# Nanobody design review: a Rhizobiaceae LprI-like protein

Target, a lysozyme inhibitor LprI-like N-terminal domain-containing protein from Rhizobiaceae: MRLNICLVGAAMLLTAGAASAQDIDCNNPKTQSDMTGCEAARHETADKALNAQYKKTRAALAAIDKDLDGDMKGAEQALVKAQRAWIDYRDAECDAFGFQARGGTMEPMLVAGCLANITDKRTKELKELEDTMSN

Starting nanobody (VHH): QLQLVETGGGLVKPGGSLRLSCVVSGFTVSNYFMAWVRQAPGKELEWVSSIMLLINSTYYEDSVKGRFTISTDNAKNTLYLQMSSLKPEDTAVYYCARSGGDSFDLAYWGQGTQVTVSS

Co-folded model of the target and the binder:
Amino acid sequence: MRLNICLVGAAMLLTAGAASAQDIDCNNPKTQSDMTGCEAARHETADKALNAQYKKTRAALAAIDKDLDGDMKGAEQALVKAQRAWIDYRDAECDAFGFQARGGTMEPMLVAGCLANITDKRTKELKELEDTMSN
Amino acid sequence: QLQLVETGGGLVKPGGSLRLSCVVSGFTVSNYFMAWVRQAPGKELEWVSSIMLLINSTYYEDSVKGRFTISTDNAKNTLYLQMSSLKPEDTAVYYCARSGGDSFDLAYWGQGTQVTVSS
């Protein structure tokens, strides 16, 4: 009896009711929707860290601008423009990444995990920029 | 032909360690959602741990967290479960399983390896 253990392999059955990230125990995700929710929660955490770092990096570039005259200013504006472009890149890149599982239940997990990872990388990049712009 | 073969089970005393291996053929282990699932005598299947290397994510059932580690060796196309601080409650047949590709449903299974934790 080789295959009586089937995909009803029940430990991974989807549960009713989409959970918010706050309702899921990411220390013990018991369903596929829990795992997707945990990747979404990881992205939310990464996004908060990015926003905090972005404020610091903006302030560093604004301080550069204070020491520049007239047409030489533009450091903070360049960062604002870069961050807006990065958001568009992030969303498009992770949509493309998710196409590996297009139409399947794994697609949202792949997208959310991609968003979390790419956001963590951006936070590190902005931290490095802040450090460079600060003595 | 897809094939998953578990090895590394055995008899071990409480507090001991074992490493389970799942050698796969017919697919690349890092491209799929992979899982360890166990079945104790007379009990239902219990999910233990999963890995989705494409997003660098691992997941653990609460009772094994901190004691078990799931990993892969892509060069050997092998999935591992490193088990430490083993307890009698960990006694089970352990199965390696792979998703169906675009879904989490575990479609392909190995034959299992017995782990017995006993004084």
């Amino acid at each position: 009896m080789r295959l009586n253990i089937c995909l009803v392999g029940a430990a991974m059955l989807l549960t009713a009711g989409a959970a918010s990230a706050q309702d899921i125990d990411c220390n013990n995700p018991k369903t596929q929707s829990d795992m997707t929710g945990c990747e979404a929660a990881r992205h939310e955490t990464a996004d908060k860290a990015l926003n905090a770092q972005y404020k610091k990096t903006r302030a560093a570039l604004a301080a550069i601008d204070k020491d520049l005259d007239g047409d030489m200013k533009g450091a903070e504006q360049a960062l604002v423009k870069a961050q807006r472009a990065w958001i568009d890149y992030r969303d498009a890149e992770c949509d493309a990444f998710g196409f590996q599982a297009r139409g399947g239940t794994m697609e949202p997990m792949l997208v959310a995990g991609c968003l979390a990872n790419i956001t963590d990388k951006r936070t590190k990049e902005l931290k490095e920029l802040e450090d460079t712009m600060s003595n | 032909q897809l094939q998953l073969v578990e090895t590394g089970g055995g008899l071990v005393k409480p507090g001991g360690s074992l490493r389970l291996s799942c050698v796969v053929s017919g697919f690349t282990v890092s491209n799929y959602f992979m899982a360890w699932v166990r079945q104790a005598p007379g009990k239902e299947l219990e999910w233990v741990s999963s890995i989705m290397l494409l997003i660098n994510s691992t997941y653990y059932e609460d009772s094994v967290k901190g004691r078990f580690t799931i990993s892969t060796d892509n060069a050997k196309n092998t999935l591992y479960l490193q088990m430490s601080s083993l307890k009698p409650e960990d006694t089970a047949v352990y199965y390696c399983a792979r998703s169906g590709g675009d879904s989490f449903d575990l479609a392909y299974w190995g034959q299992g390896t017995q782990v017995t934790v006993s004084s």

The site was largely helical, with hydrophobic target residues Met35, Phe97, Met106, Met109 and Leu110 alongside polar Gln32, Glu39, Arg42 and Asn117. The starting binder's CDR2 lay against target Glu39, Met109 and Leu110, while CDR3 met Gln32 and the loop around Thr105. Binder Phe33 in CDR1 touched target methionines, and the framework reached the target loop around Asn27. Numbering is sequential along each chain and follows no antibody scheme.

All structures and binding outcomes here were computed, and none was measured.

## Round 1: Met52Gln

Met52Gln was predicted to bind worse than the starting design and was dropped. In CDR2, Met52 had rested against target Met109 and Leu110, whereas the variant could not be placed reliably. A polar amide may have been a poor replacement for methionine in this particular sequence background.

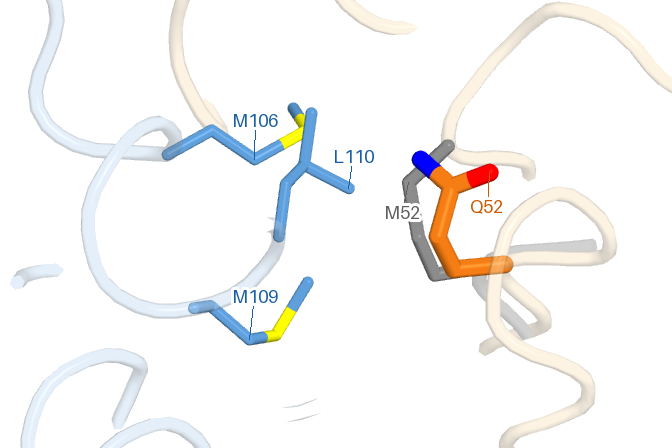
Binder Met52Gln near target Met106, Met109 and Leu110, with the old side chain gray, the new one orange and target residues blue. Throughout, dashed lines are the polar contacts of just the one model drawn; a bond that most other predictions lack is treated as absent in the text.

## Round 2: Leu53Pro/Gly100Arg/Phe104Ile

Leu53Pro/Gly100Arg/Phe104Ile was expected to enhance affinity and became the parent sequence. In CDR3, Phe104 had contacted target Gln32, Met35, Met106 and Met109. The smaller Ile104 sat against target Thr31, Gln32 and Met35 and added a backbone hydrogen bond to Gln32, although binder Asp62 lost its bond to target Asn28. Positions 53 and 100 made no consistent contact before or after, but this round could not separate the substitutions' effects.

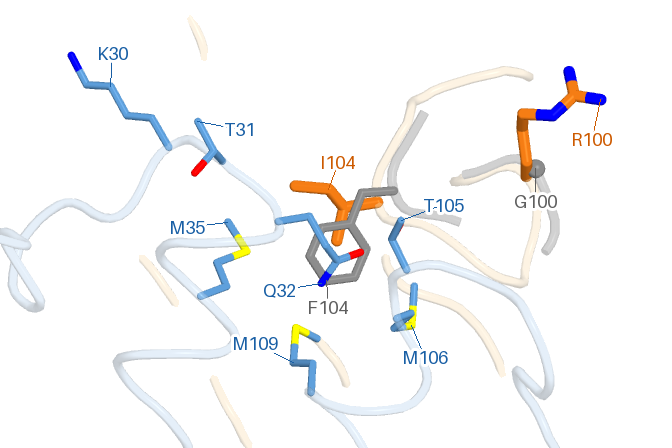
Binder Phe104Ile and Gly100Arg with target Thr31, Gln32, Met35, Met106 and Met109.

## Round 3: Ile55Met

Ile55Met was predicted to be strongly deleterious and was rejected. Ile55 in CDR2 had nestled among target Glu39, Phe97, Leu110 and Gly113, with a backbone hydrogen bond to Asn117. Methionine reached Met109 but gave up Phe97, Gly113 and that bond. Hydrogen bonds from binder Ser57 to target Arg42 and binder Tyr59 to target Glu39 also disappeared, despite a new one from the binder Tyr60 backbone to target Asn28. The longer, unbranched side chain probably unsettled the surrounding loop.

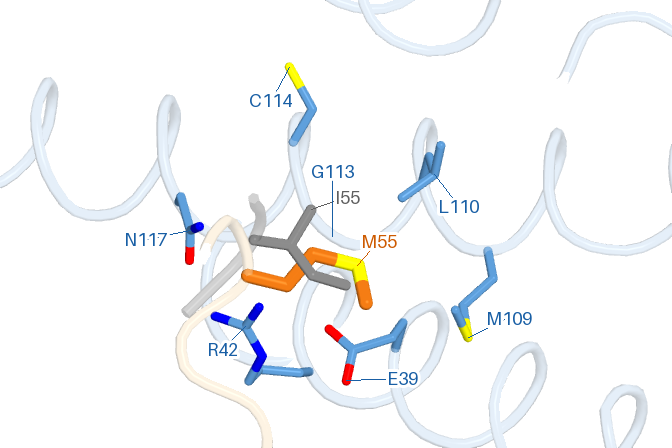
Binder Ile55Met among target Glu39, Arg42, Met109, Leu110, Gly113 and Asn117.

## Round 4: Ser57Leu/Ser103Phe

With Ser57Leu/Ser103Phe, the nanobody was predicted to bind far worse, so the parent sequence stood. Ser57 in CDR2 had hydrogen-bonded to target Glu39 and Arg42, and Ser103 in CDR3 had grazed target Gln32, Thr105 and Met106. No dependable binding mode emerged for the variant. Loss of a hydroxyl beside charged residues, added bulk in CDR3, or both could have been responsible.

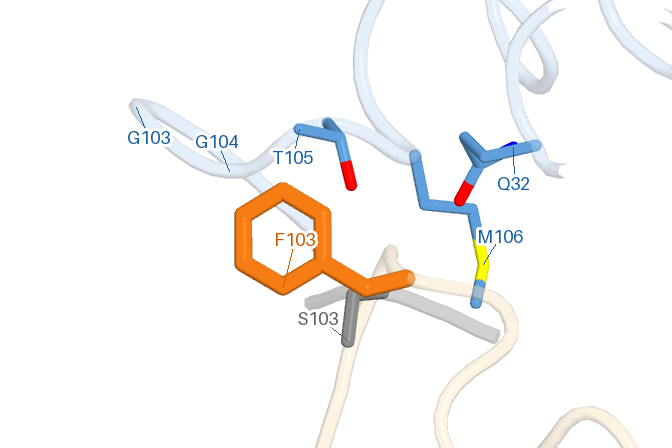
Binder Ser103Phe, overlaid on the earlier pose, beside target Gln32, Thr105 and Met106.

## Round 5: Leu54Phe/Ser99Gly

The pair Leu54Phe/Ser99Gly was expected to reduce affinity sharply and was discarded. Leu54 in CDR2 had only brushed target Phe97 and Gln100, as Ser99 in CDR3 had brushed target Met106. The variant's placement was uncertain, and such light contacts did not explain so large an effect.

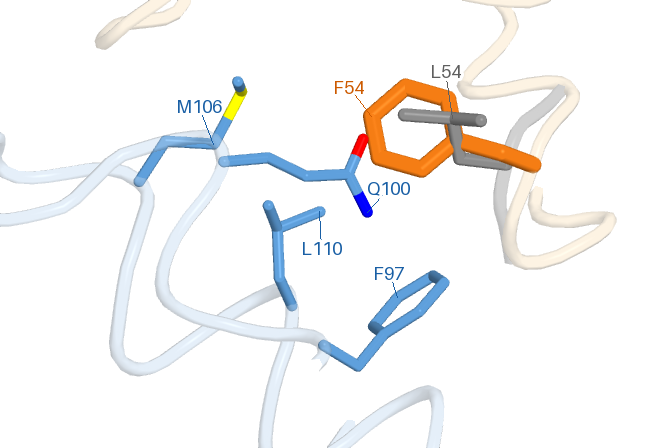
Binder Leu54Phe with target Phe97, Gln100, Met106 and Leu110.

## Round 6: Met52Gln

Met52Gln, now made alongside Pro53, Arg100 and Ile104, was predicted to be beneficial and was kept. Glutamine preserved the contacts with target Met109 and Leu110, while binder Leu54 settled onto Leu110 and binder Tyr59 onto Met109. The reversal from round 1 showed that the effect depended on the round 2 substitutions. The neighbouring proline may have shaped CDR2 to accommodate glutamine, though that was never isolated.

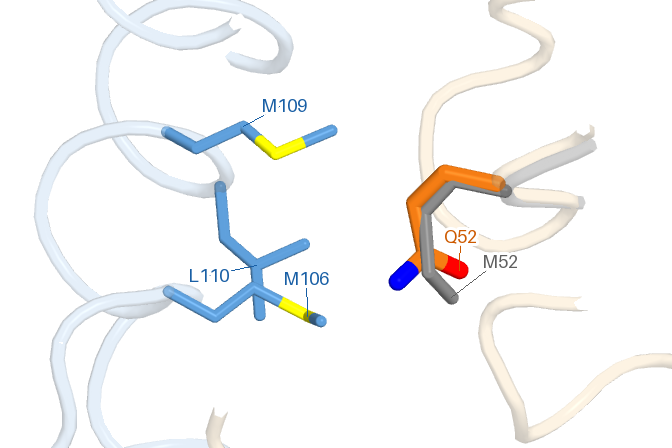
Binder Met52Gln beside target Met106, Met109 and Leu110.

## Round 7: Gln52Ile/Asp102Tyr

Gln52Ile/Asp102Tyr was predicted to bind much worse, and neither substitution was retained. Gln52 had lain against target Met109 and Leu110. Asp102 in CDR3 had touched target Ala101 and Gly104, pairing its backbone with those of Thr105 and Met106. The variant had no trustworthy pose. A large ring might have disrupted that close backbone approach, or a branched residue at 52 might have distorted CDR2.

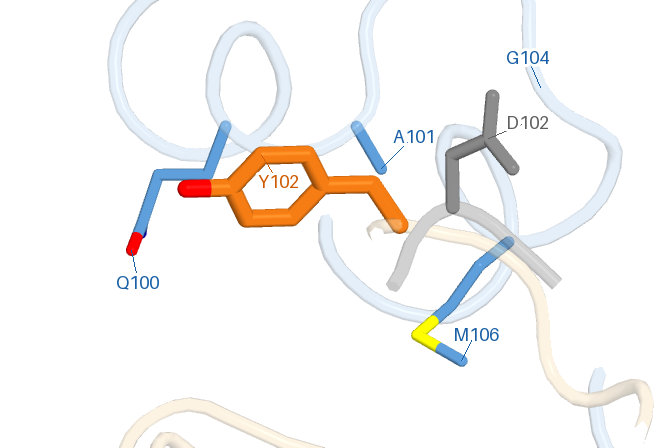
Binder Asp102Tyr, superimposed on the earlier pose, with target Gln100, Ala101, Gly104 and Met106.

## Round 8: Leu54Ala

Leu54Ala was expected to reduce affinity, so leucine stayed. Leu54 had leaned on target Leu110, whereas alanine touched target Phe97 instead. A lone methyl group probably covered less of this hydrophobic surface than leucine had.

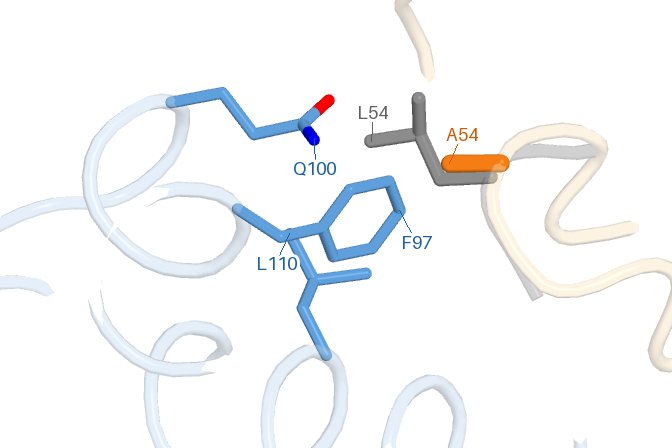
Binder Leu54Ala near target Phe97, Gln100 and Leu110, with the old binder laid onto the new pose.

## Round 9: Ile55Tyr

Ile55Tyr was predicted to be highly deleterious and was set aside. In the parent sequence, Ile55 fitted against target Glu39, Phe97, Met109, Leu110 and Gly113 and bonded to Asn117 through its backbone. With tyrosine, no convincing complex formed in the prediction. Together with round 3, this suggested a space suited to a compact, branched side chain, with little tolerance for extra length.

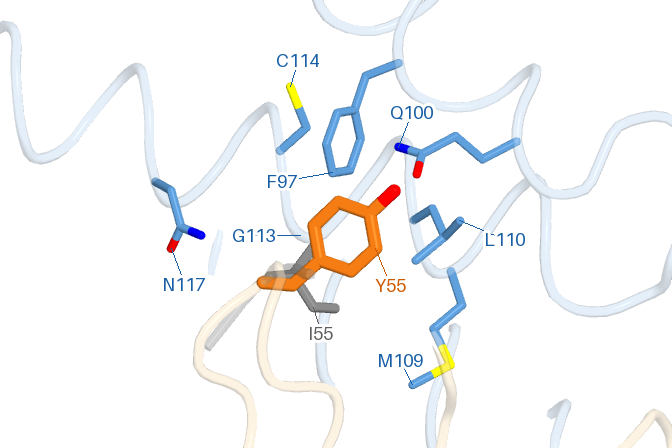
Binder Ile55Tyr, placed on the earlier pose, among target Phe97, Met109, Leu110, Gly113 and Asn117.

## Round 10: Ser99Gly/Asp105Glu

The CDR3 variant Ser99Gly/Asp105Glu was predicted to bind better and became the parent sequence. Glycine gave up serine's faint contact with target Met106, and neither acidic residue at 105 engaged the target consistently. Binder framework Trp47 gained contact with target Pro29, but the contacts at the substituted positions did not explain the benefit. Since Ser99Gly was acceptable here, Leu54Phe became the likelier cause of the round 5 loss, although the backgrounds differed.

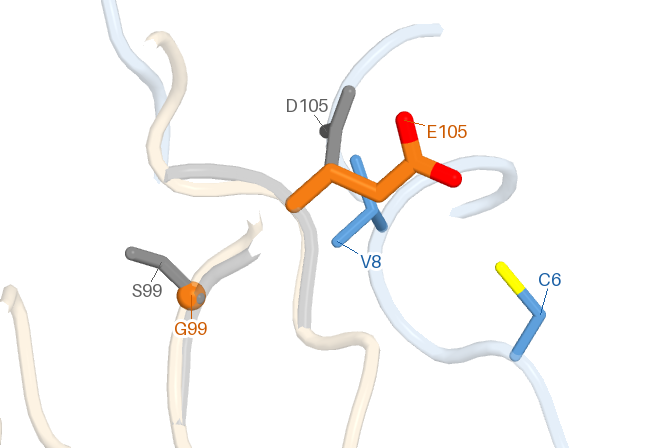
Binder Asp105Glu and Ser99Gly with target Cys6 and Val8, the old binder laid onto the new pose.

## Round 11: Ser103Phe

Ser103Phe alone was expected to reduce affinity greatly and was not adopted. Serine had made only glancing contact with target Gln32, Thr105 and Met106, yet its replacement left the binder without a reliable position. The ring may have crowded the backbone hydrogen bonds made by its binder neighbours, Asp102 and Ile104. This substitution could have sufficed for the round 4 loss, leaving the effect of Ser57Leu unresolved.

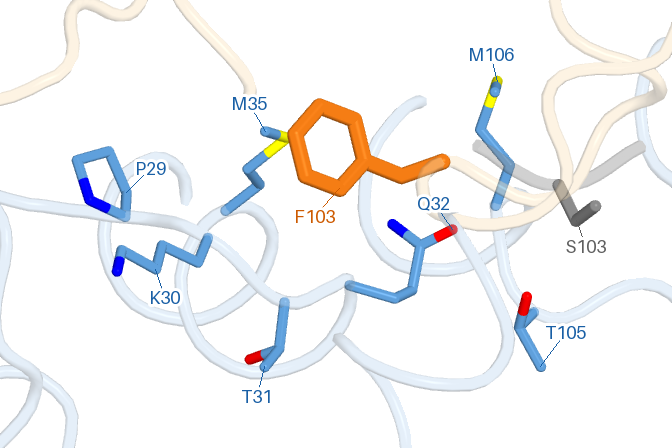
Binder Ser103Phe, overlaid on the earlier pose, with target Thr31, Gln32, Met35, Thr105 and Met106.

## Round 12: Tyr59Trp

Tyr59Trp was predicted to be deleterious, and tyrosine remained. Either ring at this CDR2 position contacted target Pro29, Met35 and Met109, but only tyrosine hydrogen-bonded to Glu39. Binder Phe33 also lost target Met109, and binder Trp47 lost target Pro29 and Lys30. The hydroxyl likely mattered, and the wider indole may have displaced nearby packing.

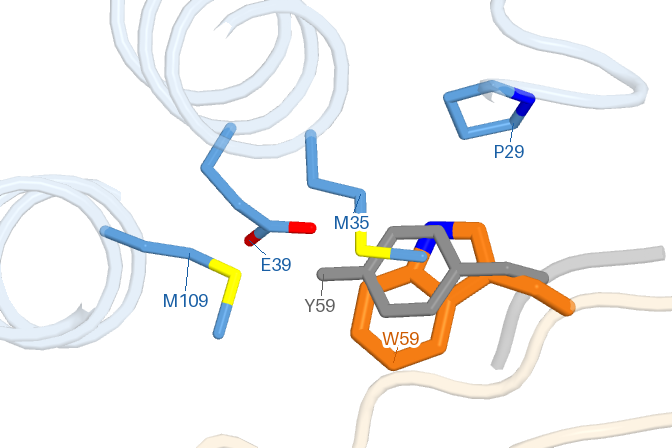
Binder Tyr59Trp against target Pro29, Met35, Glu39 and Met109.

## Round 13: Ile104Phe

The reversion Ile104Phe was predicted to bind worse, so isoleucine was retained. Phenylalanine kept target Gln32 and Met35 and reached Thr105, Met106 and Met109, but lost Thr31 and the backbone hydrogen bond to Gln32. Binder Phe33 and Trp47 also parted from target Met109 and Pro29, respectively. This isolated a preference for isoleucine in this background, apparently because fit counted for more than breadth of contact.

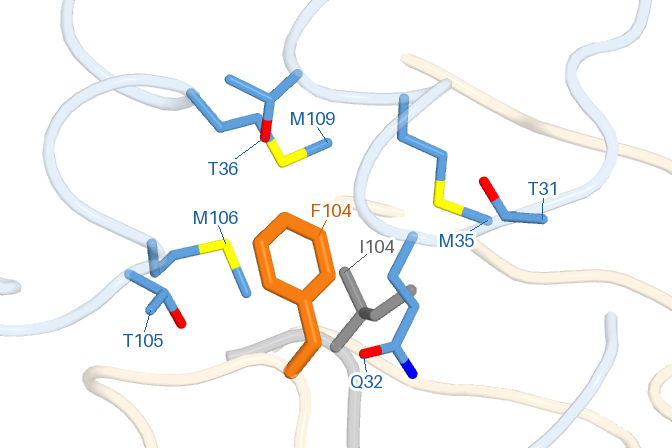
Binder Ile104Phe with target Thr31, Gln32, Met35, Thr105, Met106 and Met109.

## Round 14: Ser103Val

Ser103Val was expected to reduce affinity severely and was rejected. Where serine had skimmed target Gln32, Thr105 and Met106, valine yielded no well-defined complex. As with phenylalanine, the position seemed to need serine's small size, its polarity or its backbone preferences.

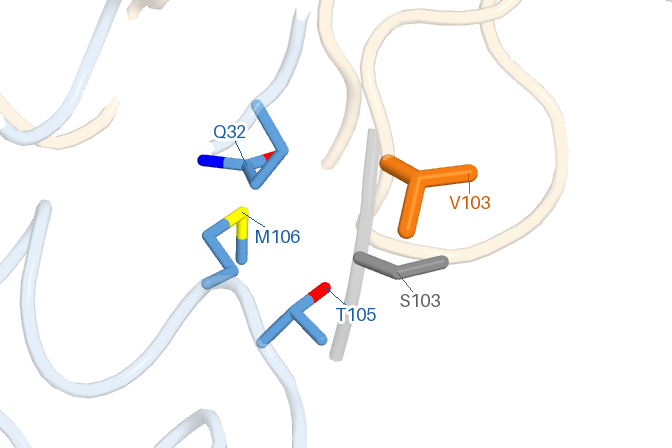
Binder Ser103Val beside target Gln32, Thr105 and Met106.

## Round 15: Phe33Met/Tyr59Leu

Phe33Met/Tyr59Leu was predicted to bind far worse, leaving the parent sequence unchanged. Phe33 had covered target Met35, Met106 and Met109, while Tyr59 had touched target Pro29, Met35 and Met109 and bonded to Glu39. The variant could not be positioned with confidence. Aromatic rings pack well against methionine, so losing both rings and the hydroxyl was a plausible cause, though neither substitution was tested alone.

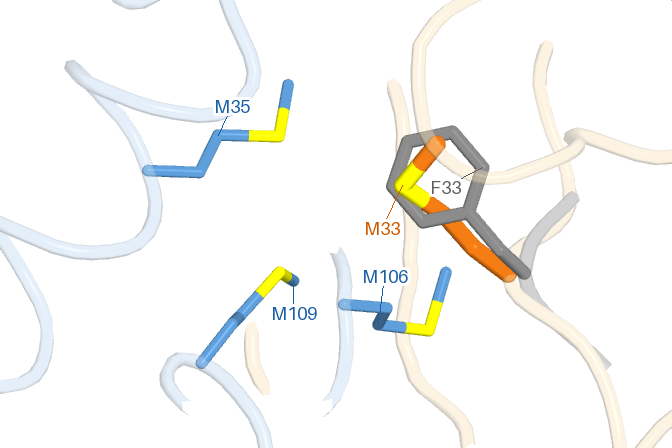
Binder Phe33Met, laid onto the earlier pose, with target Met35, Met106 and Met109.

## The resulting design

The best design came from round 10 and carried Met52Gln/Leu53Pro/Ser99Gly/Gly100Arg/Phe104Ile/Asp105Glu. It was predicted to bind far better than the starting nanobody, with a confidently modelled interface.

Final sequence: QLQLVETGGGLVKPGGSLRLSCVVSGFTVSNYFMAWVRQAPGKELEWVSSIQPLINSTYYEDSVKGRFTISTDNAKNTLYLQMSSLKPEDTAVYYCARGRGDSIELAYWGQGTQVTVSS

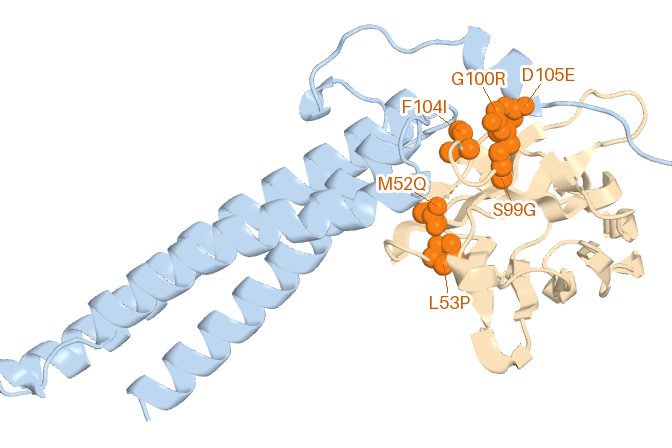
The whole final complex, with the target pale blue, the binder pale orange and side chains that differ from the start as orange spheres.

## What this target wants

In CDR2, the predictions favored compact, branched Ile55 against the target helix around Gly113, and Leu54 on target Leu110. The hydroxyls of binder Ser57 and Tyr59 met target Glu39, with Ser57 also reaching Arg42. Aromatic binder residues at 33 and 59 covered the target methionines, while framework Trp47 and Lys65 held the target loop from Cys26 to Lys30. Binder Gln52 was favored only once Pro53, Arg100 and Ile104 were present.

In CDR3, the predictions favored a close backbone approach: Asp102 bonded to target Thr105 and Met106, Ile104 bonded to target Gln32, and a small, polar Ser103 between them.

They argued against longer side chains at binder position 55, larger hydrophobic ones at 103, alanine at 54, tryptophan at 59 and phenylalanine at 104. Replacements at 33, 57 and 102 were disfavored only in combinations, so the case for preserving those residues was less direct.